Target, a DED domain-containing protein from the Patescibacteria group: MGEISILTKEQKILLDLITKDPILSSEFYFTGGTALSEFYLHHRYSDDLDFFSLKEVDQQIIFTIMTEFGRKTGFTFNSNFREVVYRFQIAFPGKEPVKVDFGYYPYKLIEAGTKINGMRVDSLRDIATNKLFTVNQRKDVKDFVDLYFLLDDKYTFWDLLYGLEDKFSKVDIDLVLLAEDFLNVDNFTVLPRMIKLLKLPDLQKFFRKLAIEVAKRGVED

Starting binder, a 121-residue nanobody: QVQLVESGGALVQPGGSLRLSCAASGFIFSIYPLRWYRQAPGKEREWVAYIDPQQKFISYEDSVKGRFTISRDDARNTVYLQMNSLKPEDTAVYYCAKVNFYIGGAEVDSWGQGTQVTVSS

Co-folded model of the target and the binder:
């Protein structure tokens, strides 16, 4: 597996604290772009730590635990709760801030993840399926880059669409609207901090071709 | 282009009922969470209700629990807010919102224009 960690010292401190806490480690799994790059693709740097649970977030318990972590290690934080996500902006003295999210994600896991040092890390299939969903929801170049590498070597578009339909039982996904969302790739001008080689025009060409292919299938109906 | 159009706001007496509708287009409605917000004169916009795709999770702000019901009709791309036992403090412009429910947060992506609800004796 990967020789080089993409994590900063501060991210490793936070991950270790969370992993060793019996409440957080039993309730949450590590996922998102940082887990994707650290454990699977090693394709880009990533700044945020994302932890998701099938259970509603207990704001008071998490706040108490994070306060104790800050006292132990010297960090401070600001936090914000928005219905299903509890976001922490963590400040270590003299260091770049670290964003840590604890989220409620009530959709079933397609595969069980891997347990690493006591923390469950989300499966590649679930992260990949969620990236297809995420690309449809927001206009962030990082999600397109992630999806590009997933579709290049790991999965077909149709594998991921099937996964979405599995997570969202009885959902009828409009392929034409989905194809239109892929064309948002044309709005980007800057790539994230890459480890693997990728040129922006190649990313754009890939999603333009994919959009056409997906739209053709949508029109069949 | 995402569009959210609220309707159904009206003047009602205390204790009355209203049903708000929000017609949506320009996105895959069935896989997005939706929210209702409200904004009273001189106050900040506040969250009222949340519904996820497939209605596995529904939640309400404390002051409206038991009185308001959020629902969605994916076939008609419409989210609803049924408001019962209305009180003067429910007077506000009501907005529906498309929410990005993804790894890394649940952020409002798009807002409607709003519909006025007035509850007065």
């Amino acid at each position: 597996m990967g020789e080089i960690s993409i994590l900063t010292k501060e991210q490793k401190i936070l991950l270790d604290l969370i992993t060793k806490d019996p409440i957080l480690s039993s309730e949450f799994y590590f996922t998102g772009g940082t887990a994707l790059s650290e454990f699977y693709l090693h394709h880009r740097y990533s700044d945020d730590l994302d932890f998701f649970s099938l259970k509603e977030v207990d704001q008071q318990i998490i706040f108490t635990i994070m306060t104790e972590f800050g006292r132990k290690t010297g960090f401070t934080f600001n936090s914000n709760f928005r219905e299903v996500v509890y976001r922490f902006q963590i400040a270590f003295p003299g260091k770049e801030p670290v964003k840590v999210d604890f989220g409620y994600y009530p959709y079933k896991l397609i595969e069980a993840g891997t347990k690493i040092n006591g923390m469950r890390v989300d499966s590649l299939r679930d992260i990949a399926t969620n990236k297809l969903f995420t690309v449809n929801q927001r206009k962030d170049v990082k999600d397109f880059v992630d999806l590009y590498f997933l579709l290049d070597d790991k999965y077909t578009f149709w594998d991921l669409l099937y996964g979405l339909e599995d997570k969202f039982s009885k959902v009828d996904i409009d392929l034409v609207l989905l194809a239109e969302d892929f064309l948002n790739v044309d709005n980007f001008t800057v790539l994230p901090r890459m480890i693997k080689l990728l040129k922006l025009p190649d990313l754009q060409k890939f999603f333009r071709k994919l959009a056409i292919e997906v739209a053709k299938r949508g029109v069949e109906d | 282009q995402v569009q959210l159009v609220e309707s159904g706001g009206a003047l009602v007496q205390p204790g009355g009922s209203l049903r708000l509708s929000c017609a949506a287009s320009g996105f895959i409605f069935s896989i997005y969470p939706l929210r209702w917000y409200r904004q009273a004169p001189g106050k900040e916009r506040e969250w009222v209700a949340y519904i996820d795709p497939q209605q596995k999770f529904i939640s309400y702000e404390d002051s409206v629990k038991g009185r308001f019901t959020i629902s969605r009709d994916d076939a008609r791309n419409t989210v609803y807010l049924q408001m019962n036992s209305l009180k003067p403090e429910d007077t506000a412009v009501y907005y529906c919102a498309k929410v990005n429910f993804y790894i890394g947060g649940a952020e409002v992506d798009s807002w409607g224009q709003g519909t006025q609800v007035t509850v007065s004796s």

The site spans target helices bearing Phe133, Gln137 and Leu177, strands bearing Phe52 and Tyr104, and loops around Glu83, Tyr107 and Phe168. The binder's CDR1 lies mainly against the helices, CDR2 meets the loops and target Tyr104, and CDR3 reaches from target Gln137 to the strands. Residues are numbered sequentially along each chain, not by an antibody scheme. All structures and all effects on binding are computed, not measured.

Step 1 introduces p.Asn100Asp, and the prediction is a probable loss in affinity. In CDR3, Asn100 rests against target Gln137 and hydrogen-bonds to its backbone. The aspartate variant cannot be placed reliably, so its contacts offer no explanation, although losing the amide's hydrogen-bond donor is a plausible cause. The starting design is retained.

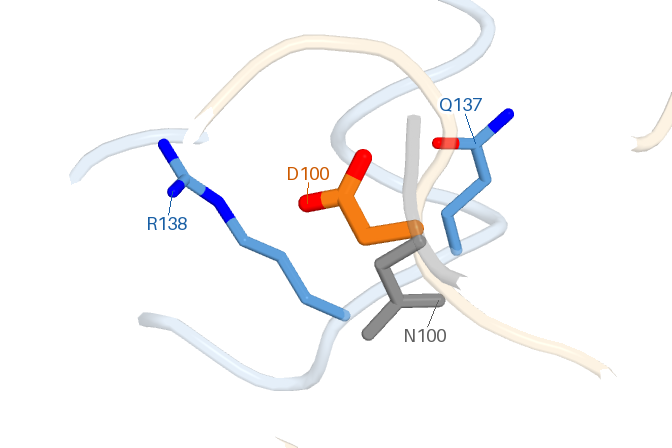
The p.Asn100Asp mutation beside target Gln137 and Arg138, with the old side chain in gray, the new one in orange and target residues in blue. In every panel, a dashed line is a polar contact in that particular model; the text counts only contacts that most of the models share.

In step 2, p.Phe57Ile moves modelled binding upward from the start. This CDR2 residue keeps its contacts with target Glu56 and Tyr104 but gives up Val84. Nearby, binder Asp52 gains a hydrogen bond to target Tyr104 and binder Pro53 reaches target Pro106, while some contacts in the other loops lapse. A smaller hydrophobic side chain may let CDR2 settle more favorably. The mutation is carried forward.

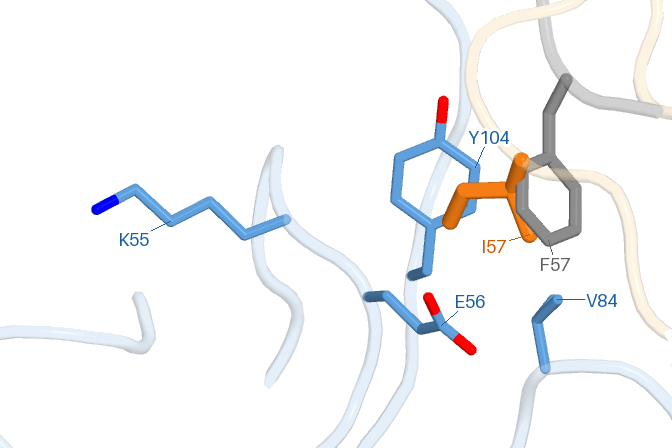
The p.Phe57Ile mutation with target Glu56, Val84 and Tyr104.

Step 3, p.Ile57Tyr/p.Gly104Glu, produces weaker predicted binding than the best design so far. Tyr57 adds contacts with target Glu83 and Val84, including a hydrogen bond to the Glu83 backbone. In CDR3, Glu104 loses the glycine's backbone hydrogen bond to target Arg87 and forms a salt bridge with target Arg138, but sits near the like charge of target Asp48. The binder also shifts. Repulsion could outweigh the added contacts, though neither mutation is isolated, and both are dropped.

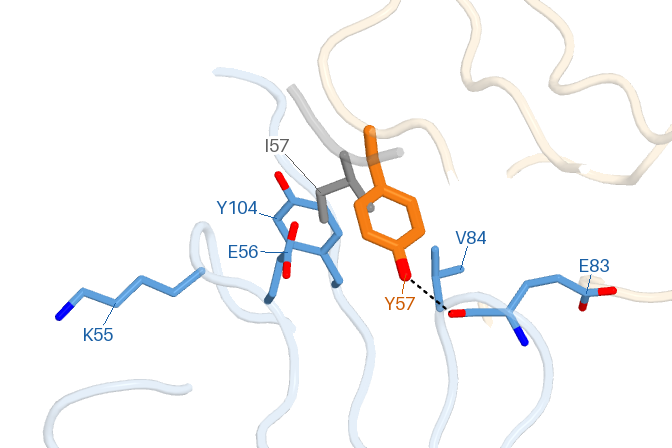
The p.Ile57Tyr mutation with target Glu56, Glu83, Val84 and Tyr104.

For step 4, p.Pro33Ala, the computed verdict is an improved binder. Pro33 in CDR1 only grazes target Tyr107, and alanine has no lasting contact. The binder repositions, however: its Ile28 gains packing against target Leu177 and Leu178, and its Ser30 bonds to the backbone of target Asp172, while its Ile31 releases target Tyr107 and Phe168. Removing proline's backbone constraint may permit this exchange. Ala33 joins Ile57 in the best design so far.

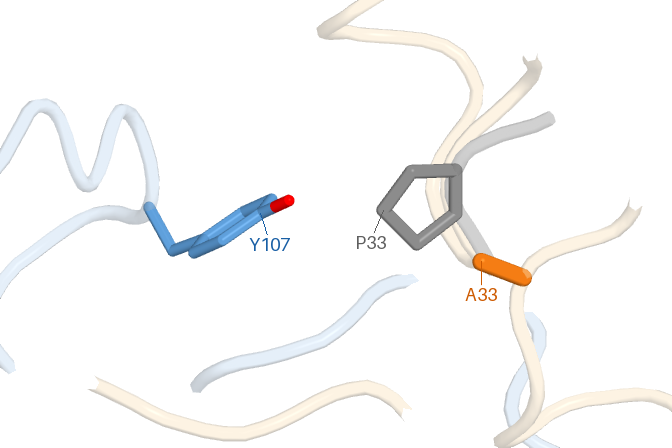
The p.Pro33Ala mutation beside target Tyr107.

Step 5 tests p.Val99Phe, which the model reads as a likely drop in affinity. Val99 in CDR3 makes marginal contact with target Gln137, whereas phenylalanine lies against target Glu83. The neighboring binder residue, Asn100, loses its hydrogen bond to the target Gln137 backbone, suggesting that the ring disturbs the base of the loop. Valine stays.

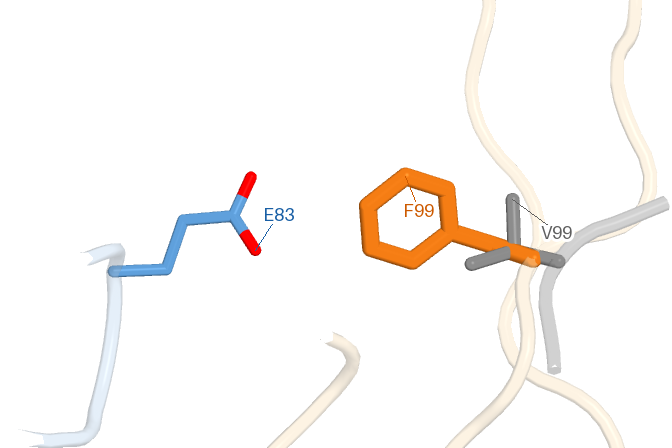
The p.Val99Phe mutation beside target Glu83.

After p.Ile31Gln/p.Tyr32His in step 6, predicted binding falls relative to the best design so far. Both CDR1 positions keep their partners, with residue 31 against target Phe133 and both engaging target Gln137. Elsewhere, despite some gains in CDR3, binder Ile28, Ser30 and Pro53 lose interactions with target Ile173, Asp172 and Phe133, respectively. The more polar pair may seat less well on this partly hydrophobic surface, but their effects cannot be separated. Neither is kept.

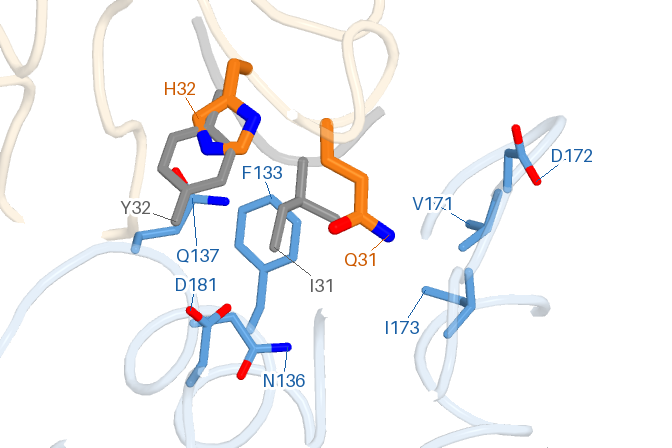
The p.Ile31Gln/p.Tyr32His pair with target Phe133, Gln137, Asp172 and Ile173.

Step 7, p.Leu34Phe, leaves computed binding essentially unaltered. Neither side chain at this CDR1 position makes sustained contact with the target, and a new contact between binder Ile31 and target Gln137 brings no evident benefit. Leucine is retained.

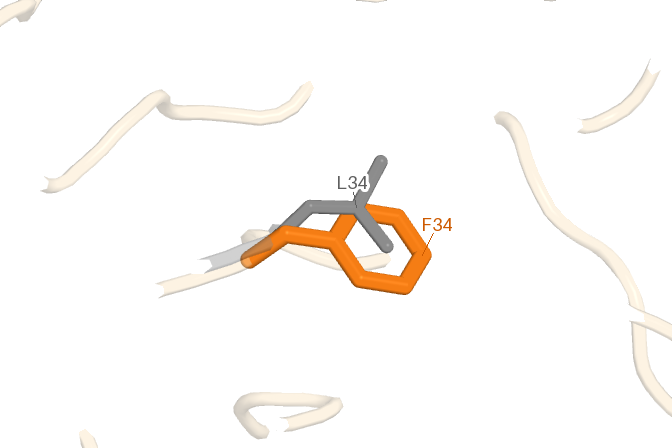
The p.Leu34Phe mutation, with no target residue close enough to draw.

The step 8 variant, p.Ile57Asn/p.Val99Ala, is predicted to be a severely impaired binder. Ile57 by now lies against target Val84, Tyr104 and Pro106, and the polar asparagine loses the proline contact. Ala99, like valine, only brushes target Gln137. Hydrogen bonds from binder Asn100 to target Gln137 and from binder Gly104 to target Arg87 also disappear. Poorer hydrophobic packing in CDR2 and a less supported CDR3 could both contribute. The pair is discarded.

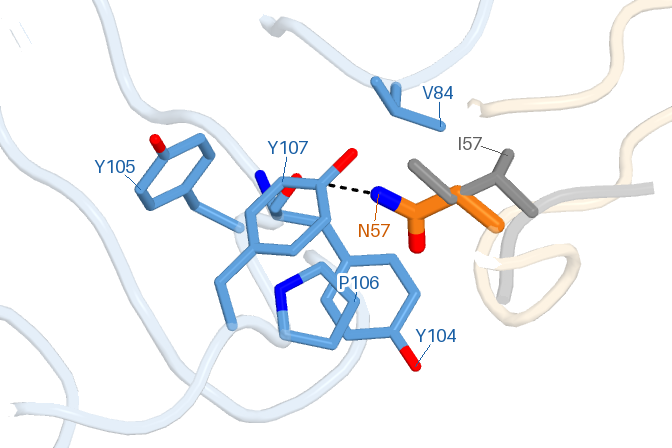
The p.Ile57Asn mutation with target Val84, Tyr104 and Pro106.

For p.Gln54Gly in step 9, the calculation points to a loss in affinity. Gln54 in CDR2 lies against target Tyr107 and Phe168 and hydrogen-bonds to both the backbone and side chain of target Ser169. Glycine forms neither bond and scarcely reaches the rings, which probably accounts for the decline. Glutamine stays.

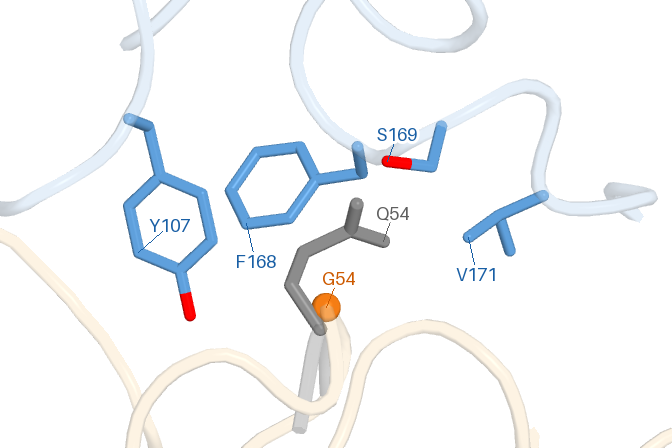
The p.Gln54Gly mutation with target Tyr107, Phe168 and Ser169.

In step 10, p.Gln55Ser/p.Gly105Ser moves modelled binding above that of the best design so far. Position 55 in CDR2 has no persistent target contact before or after, and position 105 in CDR3 gives up only a glancing one with target Val85. The contacts do not explain the gain, and neither serine can be credited alone. Both are carried forward.

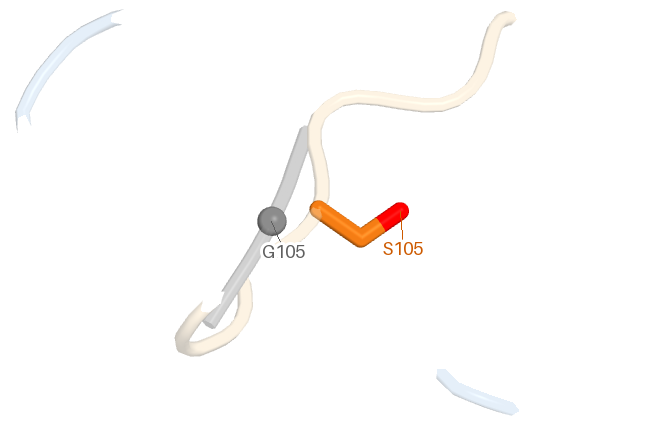
The p.Gly105Ser mutation, with no target residue near enough to show.

Step 11, p.Phe101Met/p.Tyr102Asp, produces much weaker predicted binding. In CDR3, Met101 keeps the backbone hydrogen bond to target Gln137 but loses the ring's packing against target Tyr107 and Phe133. Asp102 forms a salt bridge with target Arg138 while surrendering the tyrosine's contacts with target Thr134 and Gln137. The new charge pair apparently cannot compensate for the combined loss of aromatic surface. Both rings are retained.

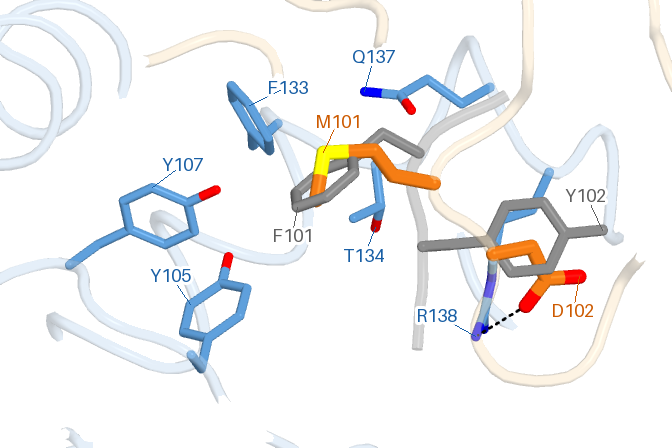
The p.Phe101Met/p.Tyr102Asp pair with target Tyr107, Phe133, Thr134, Gln137 and Arg138.

Step 12 applies p.Gln54Gly to the design now carrying both new serines, and the computed verdict is a greatly impaired binder. The hydrogen bonds to target Ser169 and the packing against target Tyr107 and Phe168 vanish, leaving glycine without a stable partner. As in step 9, binder Pro53 also leaves target Phe133, so the glutamine may help position its neighbor. The mutation is again dropped.

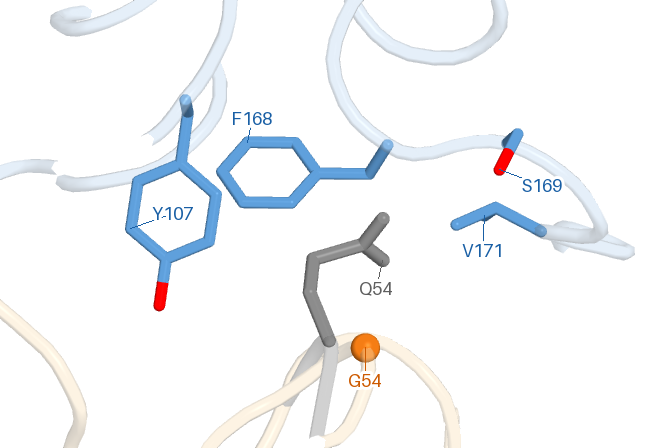
The p.Gln54Gly mutation with target Tyr107, Phe168, Ser169 and Val171.

Step 13 introduces p.Gly26Trp, which is expected to make no real difference to affinity. Despite its bulk, tryptophan only skims target Leu177, as glycine does, suggesting that this CDR1 position lies at the rim of the interface. Binder Gly104 loses its hydrogen bond to target Arg87 without an evident penalty. Gly26 stays.

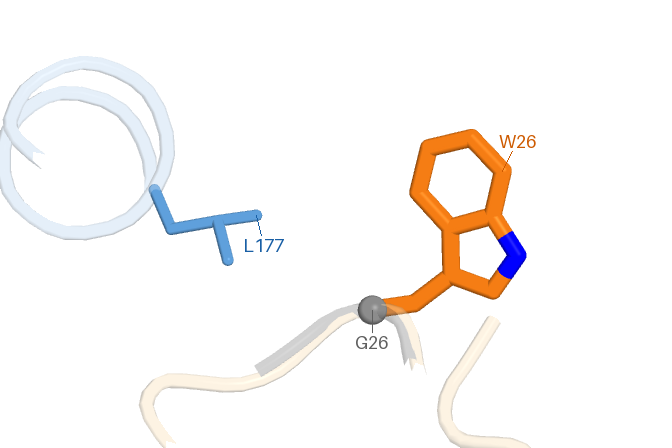
The p.Gly26Trp mutation beside target Leu177.

With p.Phe101Asn in step 14, modelled binding drops far below that of the best design so far. Asparagine, like methionine in step 11, preserves the backbone hydrogen bond to target Gln137 but not the packing against target Tyr107 and Phe133. Because binder Tyr102 is unchanged here, replacing Phe101 is enough for a large loss, probably because its ring complements that aromatic patch. Phenylalanine is retained.

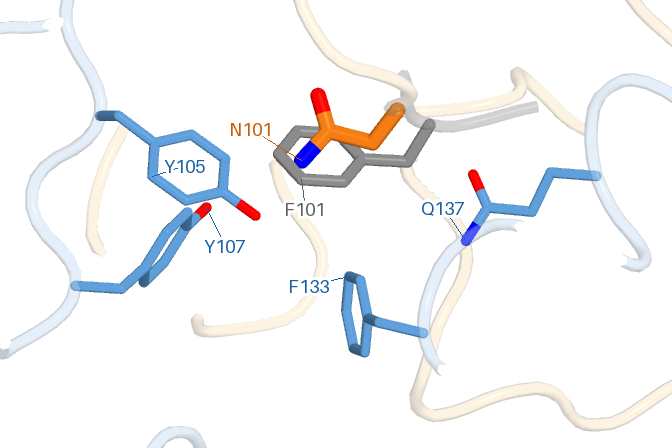
The p.Phe101Asn mutation with target Tyr105, Tyr107, Phe133 and Gln137.

Step 15, p.Ile103Phe, yields about the same predicted binding. Ile103 in CDR3 contacts target Phe52, and phenylalanine extends this to target Asp50, Val85, Asp101 and Gly103. The broader contact may be offset by the cost of covering acidic groups with a nonpolar ring. The mutation is not adopted.

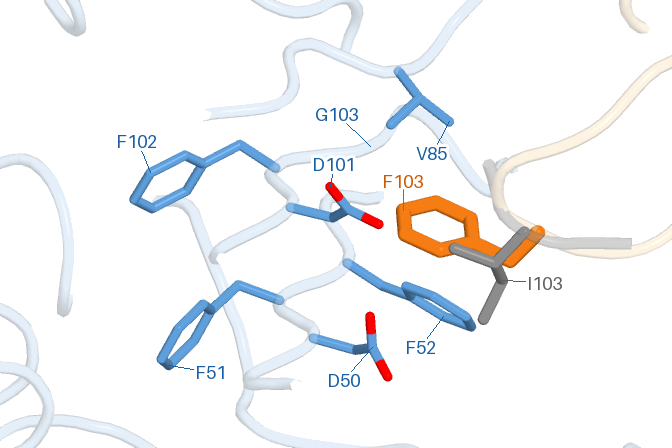
The p.Ile103Phe mutation with target Asp50, Phe52, Val85, Asp101 and Gly103.

The best design overall is the step 10 variant, p.Pro33Ala/p.Gln55Ser/p.Phe57Ile/p.Gly105Ser. It ranks far above the start in predicted binding, and its interface is modelled with moderate confidence.

Final sequence: QVQLVESGGALVQPGGSLRLSCAASGFIFSIYALRWYRQAPGKEREWVAYIDPQSKIISYEDSVKGRFTISRDDARNTVYLQMNSLKPEDTAVYYCAKVNFYIGSAEVDSWGQGTQVTVSS

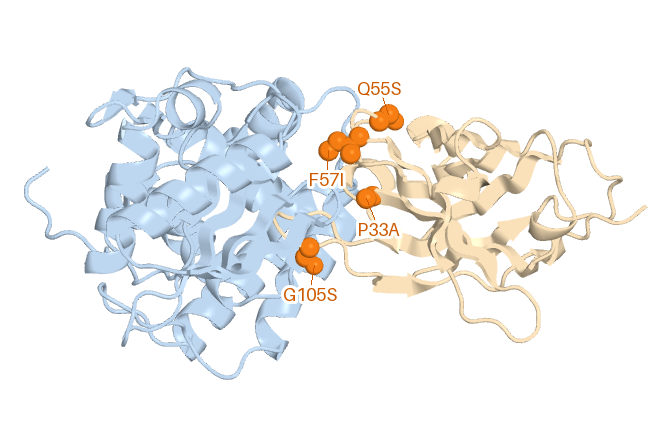
The final complex, with the target in pale blue, the binder in pale orange and side chains that differ from the start as orange spheres.

Against this target, the predictions most clearly favor an aromatic ring at binder position 101, against target Tyr107 and Phe133, and a glutamine at binder position 54 that hydrogen-bonds to target Ser169. They prefer asparagine to aspartate at binder position 100, beside the target Gln137 backbone, and a medium-sized hydrophobic residue such as isoleucine at binder position 57, against target Val84, Tyr104 and Pro106. In the binder, alanine is preferred to proline at 33, and serines at 55 and 105 are favored as a pair, all without steady target contact. Binder Ile31, Tyr32, Tyr102 and Gly104 appear worth keeping, although the evidence comes only from paired mutations.

The predictions disfavor removing the binder's Gln54 side chain or Phe101 ring, and placing a bulky ring at its position 99. Neither variant that adds a salt bridge to target Arg138 comes out ahead, and larger aromatic residues at binder positions 26, 34 and 103 bring no predicted advantage.